Target, an acyl carrier protein from Streptomyces: MYEKVKSLLTDVFKVPEDQITPESTLEMLGLDSLAAVEFALALEKDFGVEVSDDEVVELERLDKIVDLVESRVRAA
Starting design, a nanobody, with both chains numbered sequentially: QVQLVESGGGLVQAGGSLRLSCAASGFSIAGTLNAWYRQAPGKEREWVAAIYGKGSRLKYADSVKGRFTISRDNAKNTVYLQMNSLKPEDTAVYYCYVFDGVRYWGQGTQVTVSA

Structure prediction before any mutation:
């Protein structure tokens, strides 16, 4: 799951791969509030689960966002 | 085939209003992020307004808050930007933008605000 989300950040959001760690926040990766909305939408489209921009912003850290997505994929 | 077609741009005096439209074809804009970007000569393209969250969530850049309103008509598959109290600084090419996991751009429509 983490590697797929990392690829999304590099491919769609053009985040340099060497800046991405599980502890990274969207702010640390240079993504603004509109990019957070886009990221939540991309997660929904790629993994077939509901994820809001509010949840992405509240969690902040990439590892916590991946954990949320994984839990919702397992529950589906 | 996906297509975004902007219209409604033109020349207007400062203090005036314009309404931009972006008609989408080849996909449904429902459930997508829709935004307007603008690019002034010599500047980077910047977002100015966005609508998402099934049409209930809106975002605006500080430079346009209170003057611009984004809206969406899902039945017509069209996004609108109502621009009021226009300033010469609003002069730019305005681009329709849609994101649904993939990014789609219109060709742009020129807005020119004269003093």
């Amino acid at each position: 799951m983490y590697e797929k989300v990392k690829s999304l950040l590099t491919d769609v959001f053009k985040v340099p791969e060497d800046q991405i760690t599980p502890e990274s926040t969207l702010e640390m990766l240079g993504l603004d509030s509109l990019a957070a909305v886009e990221f939540a939408l991309a997660l929904e489209k790629d993994f077939g689960v509901e994820v809001s921009d509010d949840e992405v912003v509240e969690l902040e850290r990439l590892d916590k966002i991946v954990d949320l997505v994984e839990s919702r994929v397992r529950a589906a | 085939q996906v297509q975004l077609v902007e219209s409604g741009g033109g020349l207007v005096q400062a203090g005036g209003s314009l309404r931009l439209s972006c008609a989408a074809s080849g996909f449904s804009i429902a459930g997508t992020l829709n935004a307007w970007y603008r690019q002034a000569p010599g500047k980077e393209r910047e977002w100015v307004a966005a609508i998402y969250g099934k049409g209930s969530r809106l975002k605006y850049a500080d430079s346009v808050k209170g003057r611009f309103t984004i809206s969406r008509d899902n039945a017509k598959n069209t996004v609108y930007l109502q621009m009021n109290s226009l300033k010469p600084e609003d002069t730019a090419v305005y681009y329709c933008y849609v994101f649904d996991g993939v990014r789609y751009w219109g060709q742009g429509t020129q807005v020119t605000v004269s003093a």
The structures and outcomes described here are all computed predictions, not laboratory measurements.

The first variant joins L33->Y in CDR1 with R103->Q in CDR3. Together they are predicted to weaken binding by a large margin, so the starting design remains the current lead. In that lead, the binder's L33 packs against L34, V37 and E38 on a target helix, while its R103 forms a salt bridge with the target's E38 and an H-bond to the backbone of V12. For the variant, the model gives no placement of either new side chain that can be trusted. Glutamine has no charge to offer E38, which may contribute, but the pair cannot show which change does the harm.

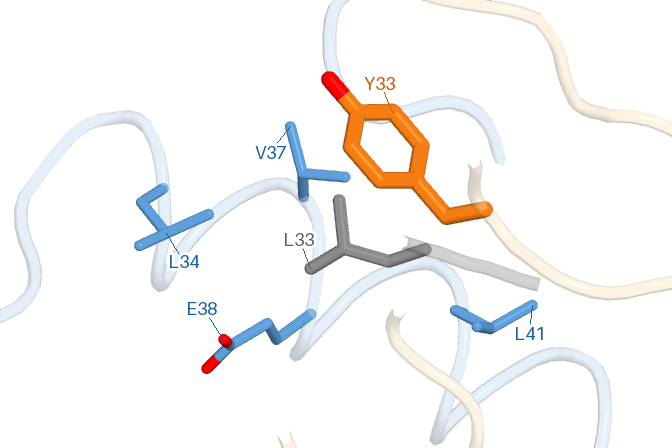
Close-up of L33->Y near the target's L34, V37, E38 and L41, with the old side chain gray, the new one orange and the target's residues blue. Dashes in these pictures mark polar contacts in a single prediction; some don't hold up in repeat predictions, and the text doesn't count them.

The next variant makes one change in CDR3, G101->Y. Computed binding goes up, and Y101 is carried forward in the new current lead. Glycine has no side chain, and at this position it comes only marginally close to the target's V12. Tyrosine packs against L8, V12, A42, K45 and D46, and adds H-bonds to D46 and to the backbone of A42. Elsewhere, the binder's R57 gives up its salt bridges with D53 and D54, so the gain comes despite a loss. A likely reason is that tyrosine brings both an aromatic surface and a polar group to a patch that offers uses for each.

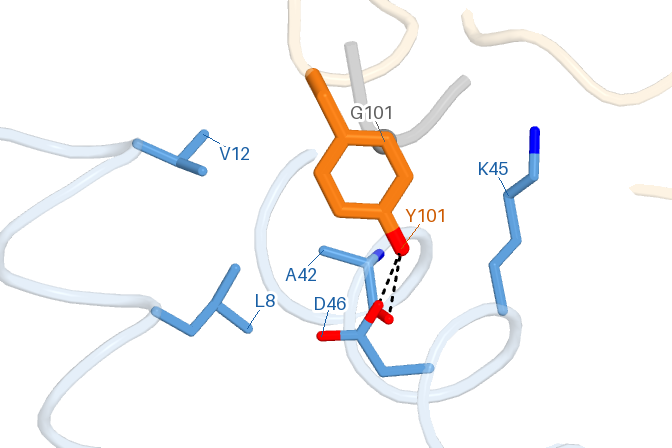
Close-up of G101->Y near the target's L8, V12, A42, K45 and D46.

Position 101 changes again with Y101->L. The predicted effect is negative, and the current lead keeps its tyrosine. Leucine still packs against the target's A42 and K45, but contact with L8, V12 and D46 goes, along with both H-bonds. The binder's R57 regains its salt bridges with D53 and D54 while losing one with E44. Leucine is greasy but has no polar group, so it can plausibly replace only part of what tyrosine does here.

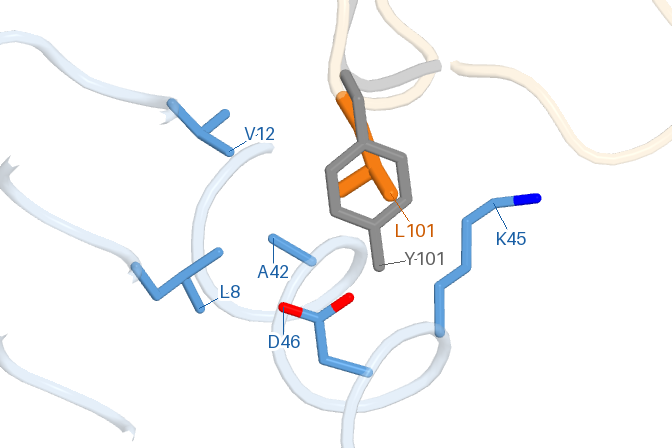
Close-up of Y101->L near the target's L8, V12, A42, K45 and D46.

Two positions along the same loop, the variant R103->P is computed to be unfavorable, and R103 stays. The arginine's salt bridge with the target's E38 and its H-bond to the backbone of V12 both vanish, and proline makes no lasting contact of its own. Nearby, the binder's Y97 no longer packs against L34, and F99 trades L41 for F13. The simplest inference is that an uncharged side chain leaves the acidic E38 without its partner.

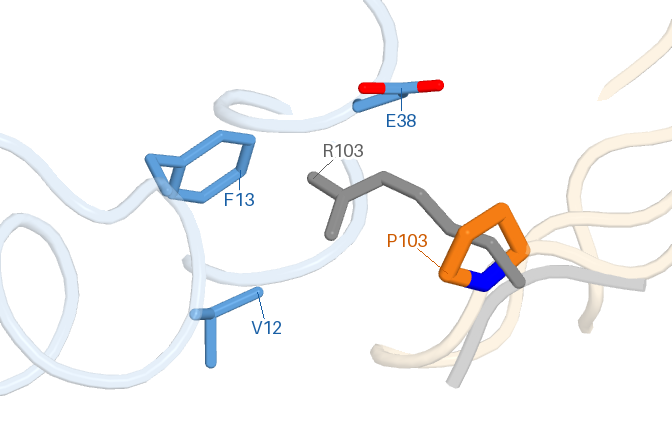
Close-up of R103->P near the target's V12, F13 and E38.

Now consider an acidic side chain at position 101: Y101->E. This variant is expected to hurt binding, so the current lead is unchanged. Glutamate packs only against the target's A42 and sits close to D46, which is also negative. The binder's R57 recovers its salt bridges with D53 and D54, yet the overall prediction still falls. Repulsion between like charges, added to the loss of the aromatic ring, probably explains much of it.

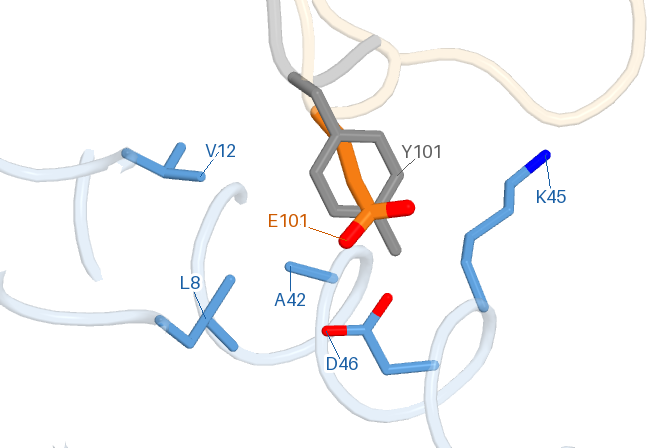
Close-up of Y101->E near the target's L8, V12, A42, K45 and D46.

In CDR2, the change is A50->V. It is predicted to strengthen binding, and V50 joins Y101 in the current lead. Alanine at this position only grazes the target's L34, whereas valine packs against it. The two side chains are both nonpolar and differ mainly in size, so the modest extra bulk is the likely source of the gain: it covers more of a greasy target residue.

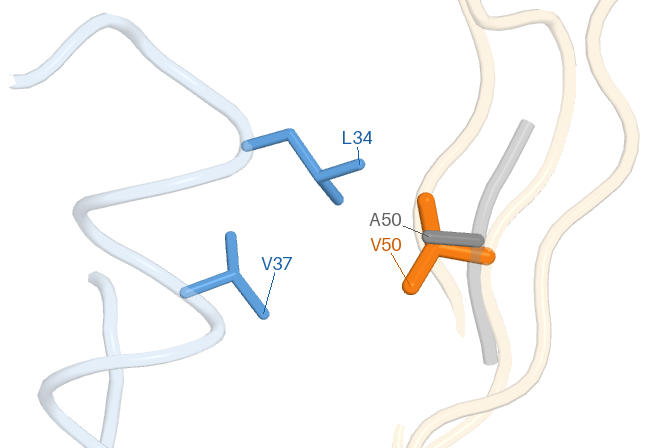
Close-up of A50->V near the target's L34 and V37.

Another variant pairs S28->T in CDR1 with G55->R in CDR2. The predicted effect is positive, and both changes enter the current lead. Position 28 has no lasting contact with the target before or after. At 55, glycine touches nothing, while arginine packs against the target's E50 and forms a salt bridge with it. The binder's K59 loses its contact with D54 but keeps its salt bridge with D53. Opposite charges meeting at E50 make R55 the likelier contributor, though the two changes were not separated.

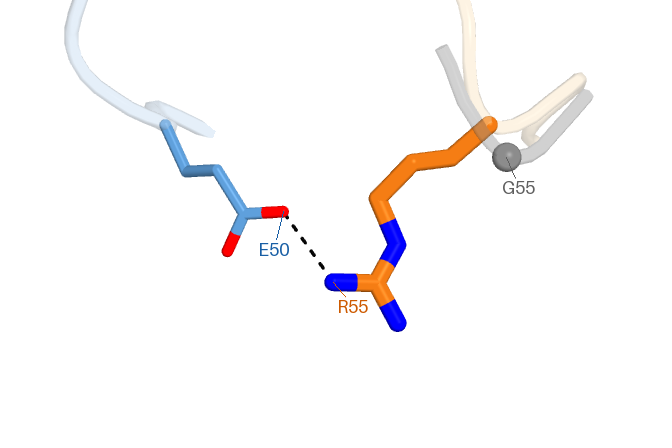
Close-up of G55->R near the target's E50.

Also in CDR2, the variant R57->Y sees computed binding go down, and the arginine is retained. R57 forms a salt bridge with the target's E44 and packs against S52. Tyrosine does neither, coming only loosely near E44. The binder's K59 picks up a salt bridge with D54, but that does not rescue the prediction. This stretch of the target is rich in acidic residues, so losing a positive charge is a reasonable explanation.

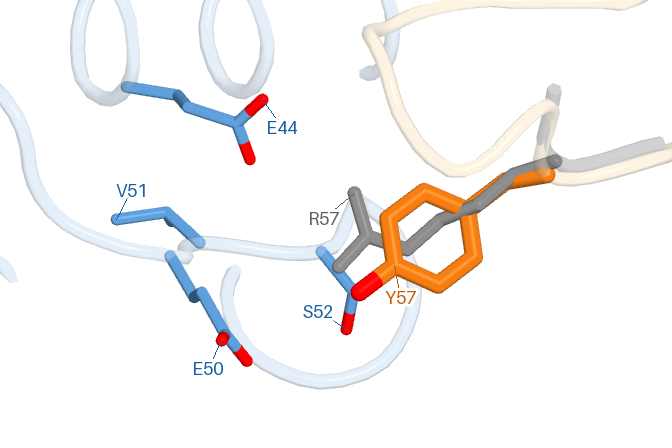
Close-up of R57->Y near the target's E44, E50, V51 and S52.

The next variant combines L33->I in CDR1 with F99->N in CDR3. It is predicted to weaken binding severely, and the current lead stands. I33 still packs against the target's V37 and E38, exchanging L34 for L41. The change at 99 is more drastic: phenylalanine packs against V12, E38 and L41, while asparagine is left with only an H-bond to E38. The binder's Y101 also loses L8 and its H-bond to the backbone of A42. Putting a small polar side chain where a large aromatic one sat is a plausible cause, but the shared result cannot be divided with certainty.

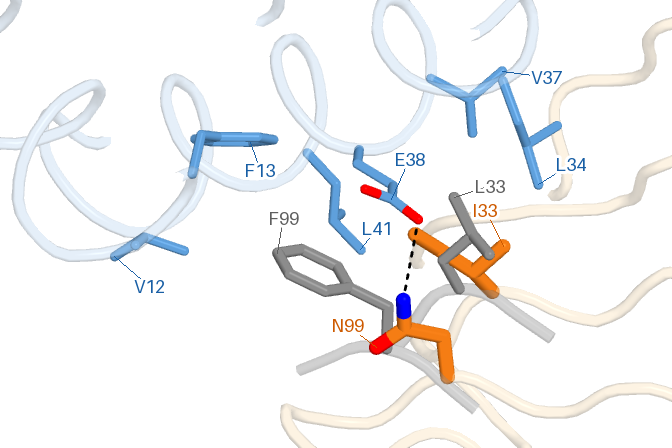
Close-up of L33->I plus F99->N near the target's V12, F13, L34, V37, E38 and L41.

Two CDR3 tyrosines change together in Y97->H plus Y101->N. The pair is computed to be highly unfavorable, and neither change is kept. H97 holds the H-bond to the target's E38 but loses packing against L34. N101 retains A42, K45 and the H-bond to D46, yet drops L8, V12 and the H-bond to the backbone of A42. The binder's Y52 also lets go of L41 and its H-bonds to D53. Less aromatic surface at 101 may matter, but the contributions of the two changes remain tangled.

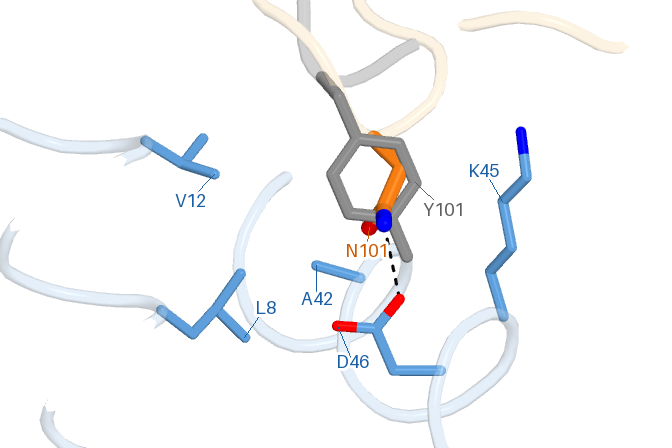
Close-up of Y101->N near the target's L8, V12, A42, K45 and D46.

Another CDR3 pair is Y101->G plus R103->P. Computed binding drops steeply, and the current lead is untouched. G101 only skims the target's V12 and K45, and P103 has no lasting contact, so the salt bridge with E38 disappears together with tyrosine's packing and H-bonds. Two separate anchors are removed at once, which fits a large loss without revealing how much each one accounts for.

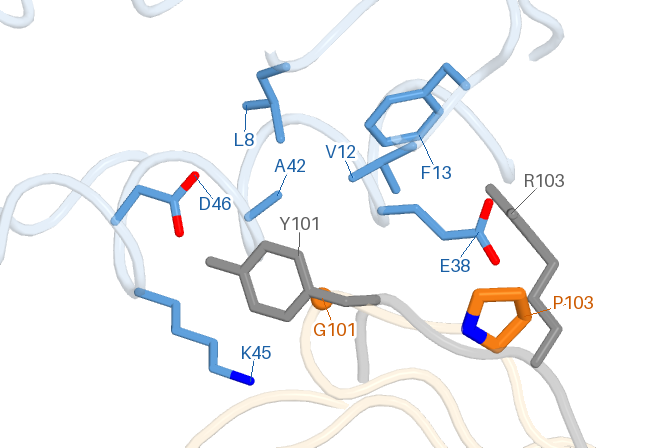
Close-up of Y101->G plus R103->P near the target's L8, V12, F13, E38, A42, K45 and D46.

At position 97 of CDR3, the variant Y97->R is expected to hurt, and the tyrosine remains. It packs against the target's L34 and makes an H-bond to E38. Arginine turns that H-bond into a salt bridge but no longer packs against L34. A better charge match at E38 evidently does not make up for everything else, and the lost contact with greasy L34 is the likely cost.

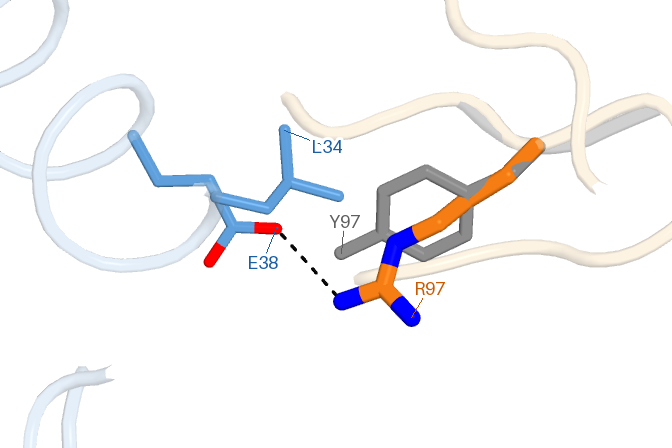
Close-up of Y97->R near the target's L34 and E38.

Here Y101->G is made alone, with R103 intact. The predicted effect is strongly negative, and Y101 stays in the current lead. Glycine is left just brushing the target's V12; the packing along L8, A42, K45 and D46 is gone, as are both H-bonds. The binder's K59 gains packing against D53, to little avail. This variant isolates position 101: removing its side chain is enough for a large predicted loss, even with the neighboring arginine in place.

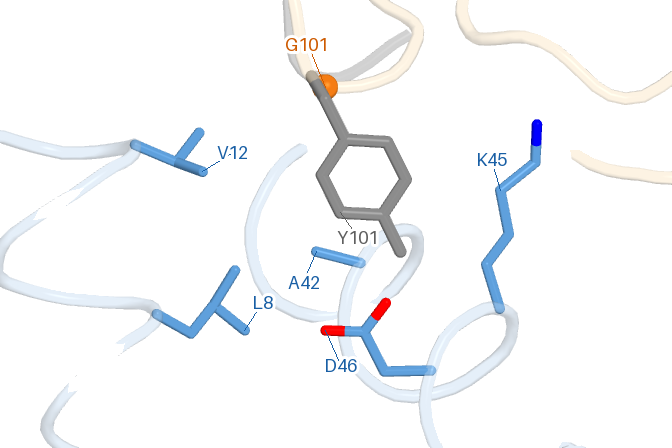
Close-up of Y101->G near the target's L8, V12, A42, K45 and D46.

Back in CDR2, K59->F is predicted to weaken binding, so the lysine is kept. K59 packs against the target's V37 and forms a salt bridge with D53. Phenylalanine still packs against V37 and adds S33, but it cannot pair with D53. The binder's Y97 also loses L34. More greasy surface does not compensate here, probably because the acidic D53 is left without a positive partner.

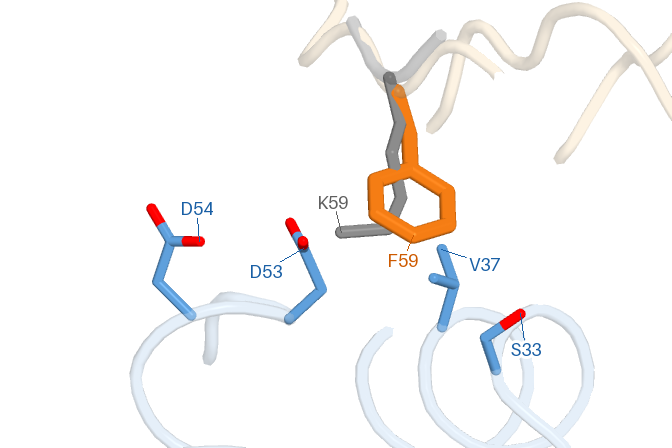
Close-up of K59->F near the target's S33, V37, D53 and D54.

A double change in CDR2 follows, V50->H plus R57->K. Computed binding falls sharply, and the current lead holds. K57 keeps the salt bridge with the target's E44 and adds one with E50, plus an H-bond to the backbone of V51. H50, however, swaps L34 for V37, and the binder's L33 loses L34 as well. The contacts at 57 look sound, so suspicion falls on the more polar histidine at 50, although it was not tested alone.

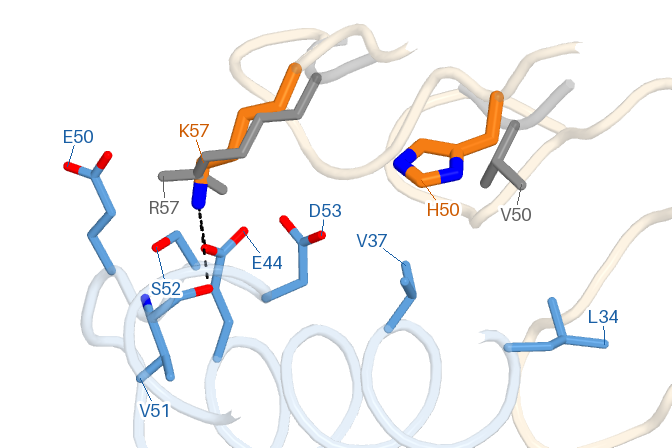
Close-up of V50->H plus R57->K near the target's L34, V37, E44, E50, V51, S52 and D53.

Position 103 takes an aromatic side chain in the variant R103->Y. It is computed to be unfavorable, and the arginine stays. Tyrosine comes only lightly near the target's V12, F13 and E38, with neither the salt bridge nor the H-bond to the backbone of V12. As with proline, the missing positive charge opposite E38 is the most economical explanation.

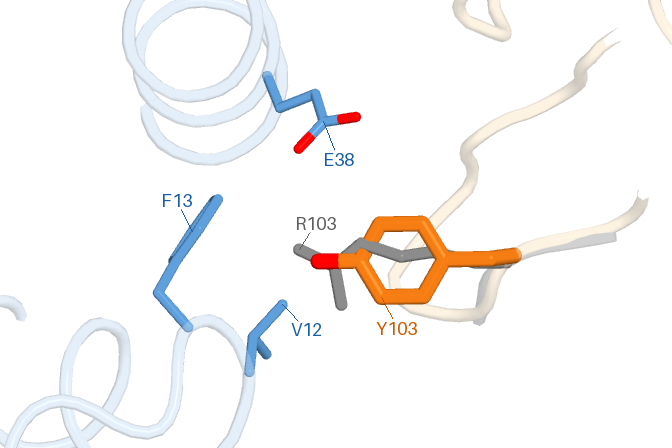
Close-up of R103->Y near the target's V12, F13 and E38.

In CDR2 once more, Y52->H is predicted to reduce binding, and Y52 is retained. Tyrosine packs against the target's V37, L41 and D53 and H-bonds to both the side chain and backbone of D53. Histidine keeps only V37. Around it, the binder's R55 no longer packs against E50, Y97 loses L34 and F99 loses L41. Histidine's smaller, more polar ring probably covers this mixed patch less well.

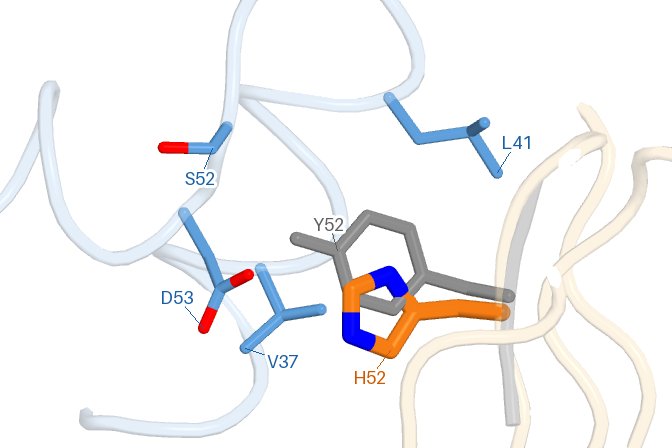
Close-up of Y52->H near the target's V37, L41, S52 and D53.

The overall best design carries G101->Y, A50->V, S28->T and G55->R, and is predicted to bind far better than the start: QVQLVESGGGLVQAGGSLRLSCAASGFTIAGTLNAWYRQAPGKEREWVAVIYGKRSRLKYADSVKGRFTISRDNAKNTVYLQMNSLKPEDTAVYYCYVFDYVRYWGQGTQVTVSA

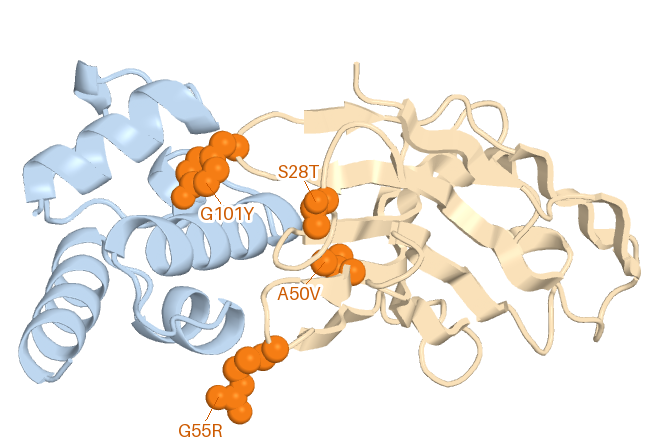
The whole final complex, with the target pale blue, the binder pale orange and the side chains that differ from the start shown as orange spheres.

What this target wants, as far as the predictions go, is a greasy center with positive charge around it. Position 101 is the clearest case: they favor a tyrosine that packs and H-bonds at once, and leucine, glutamate and glycine each fall short alone. At 97 and 52 they also favor tyrosine, which joins packing to H-bonds with the acidic E38 and D53 respectively. At 50, a small greasy valine suits L34 better than alanine; histidine appeared only in a losing pair.

Positive side chains are favored at 103 facing E38, at 59 facing D53 and at 57 facing E44. Arginine at 55, facing E50, looks helpful too, though it arrived together with S28->T. Leucine at 33 and phenylalanine at 99 supply greasy contact, but their replacements were tried only in pairs, so their individual weight is uncertain.

The predictions advise against placing negative charge near D46, stripping the side chain from 101, or trading a positive charge that faces an acidic residue for greasy or aromatic bulk. They also caution that keeping one good contact, as Y97->R does with E38, may not pay for losing another.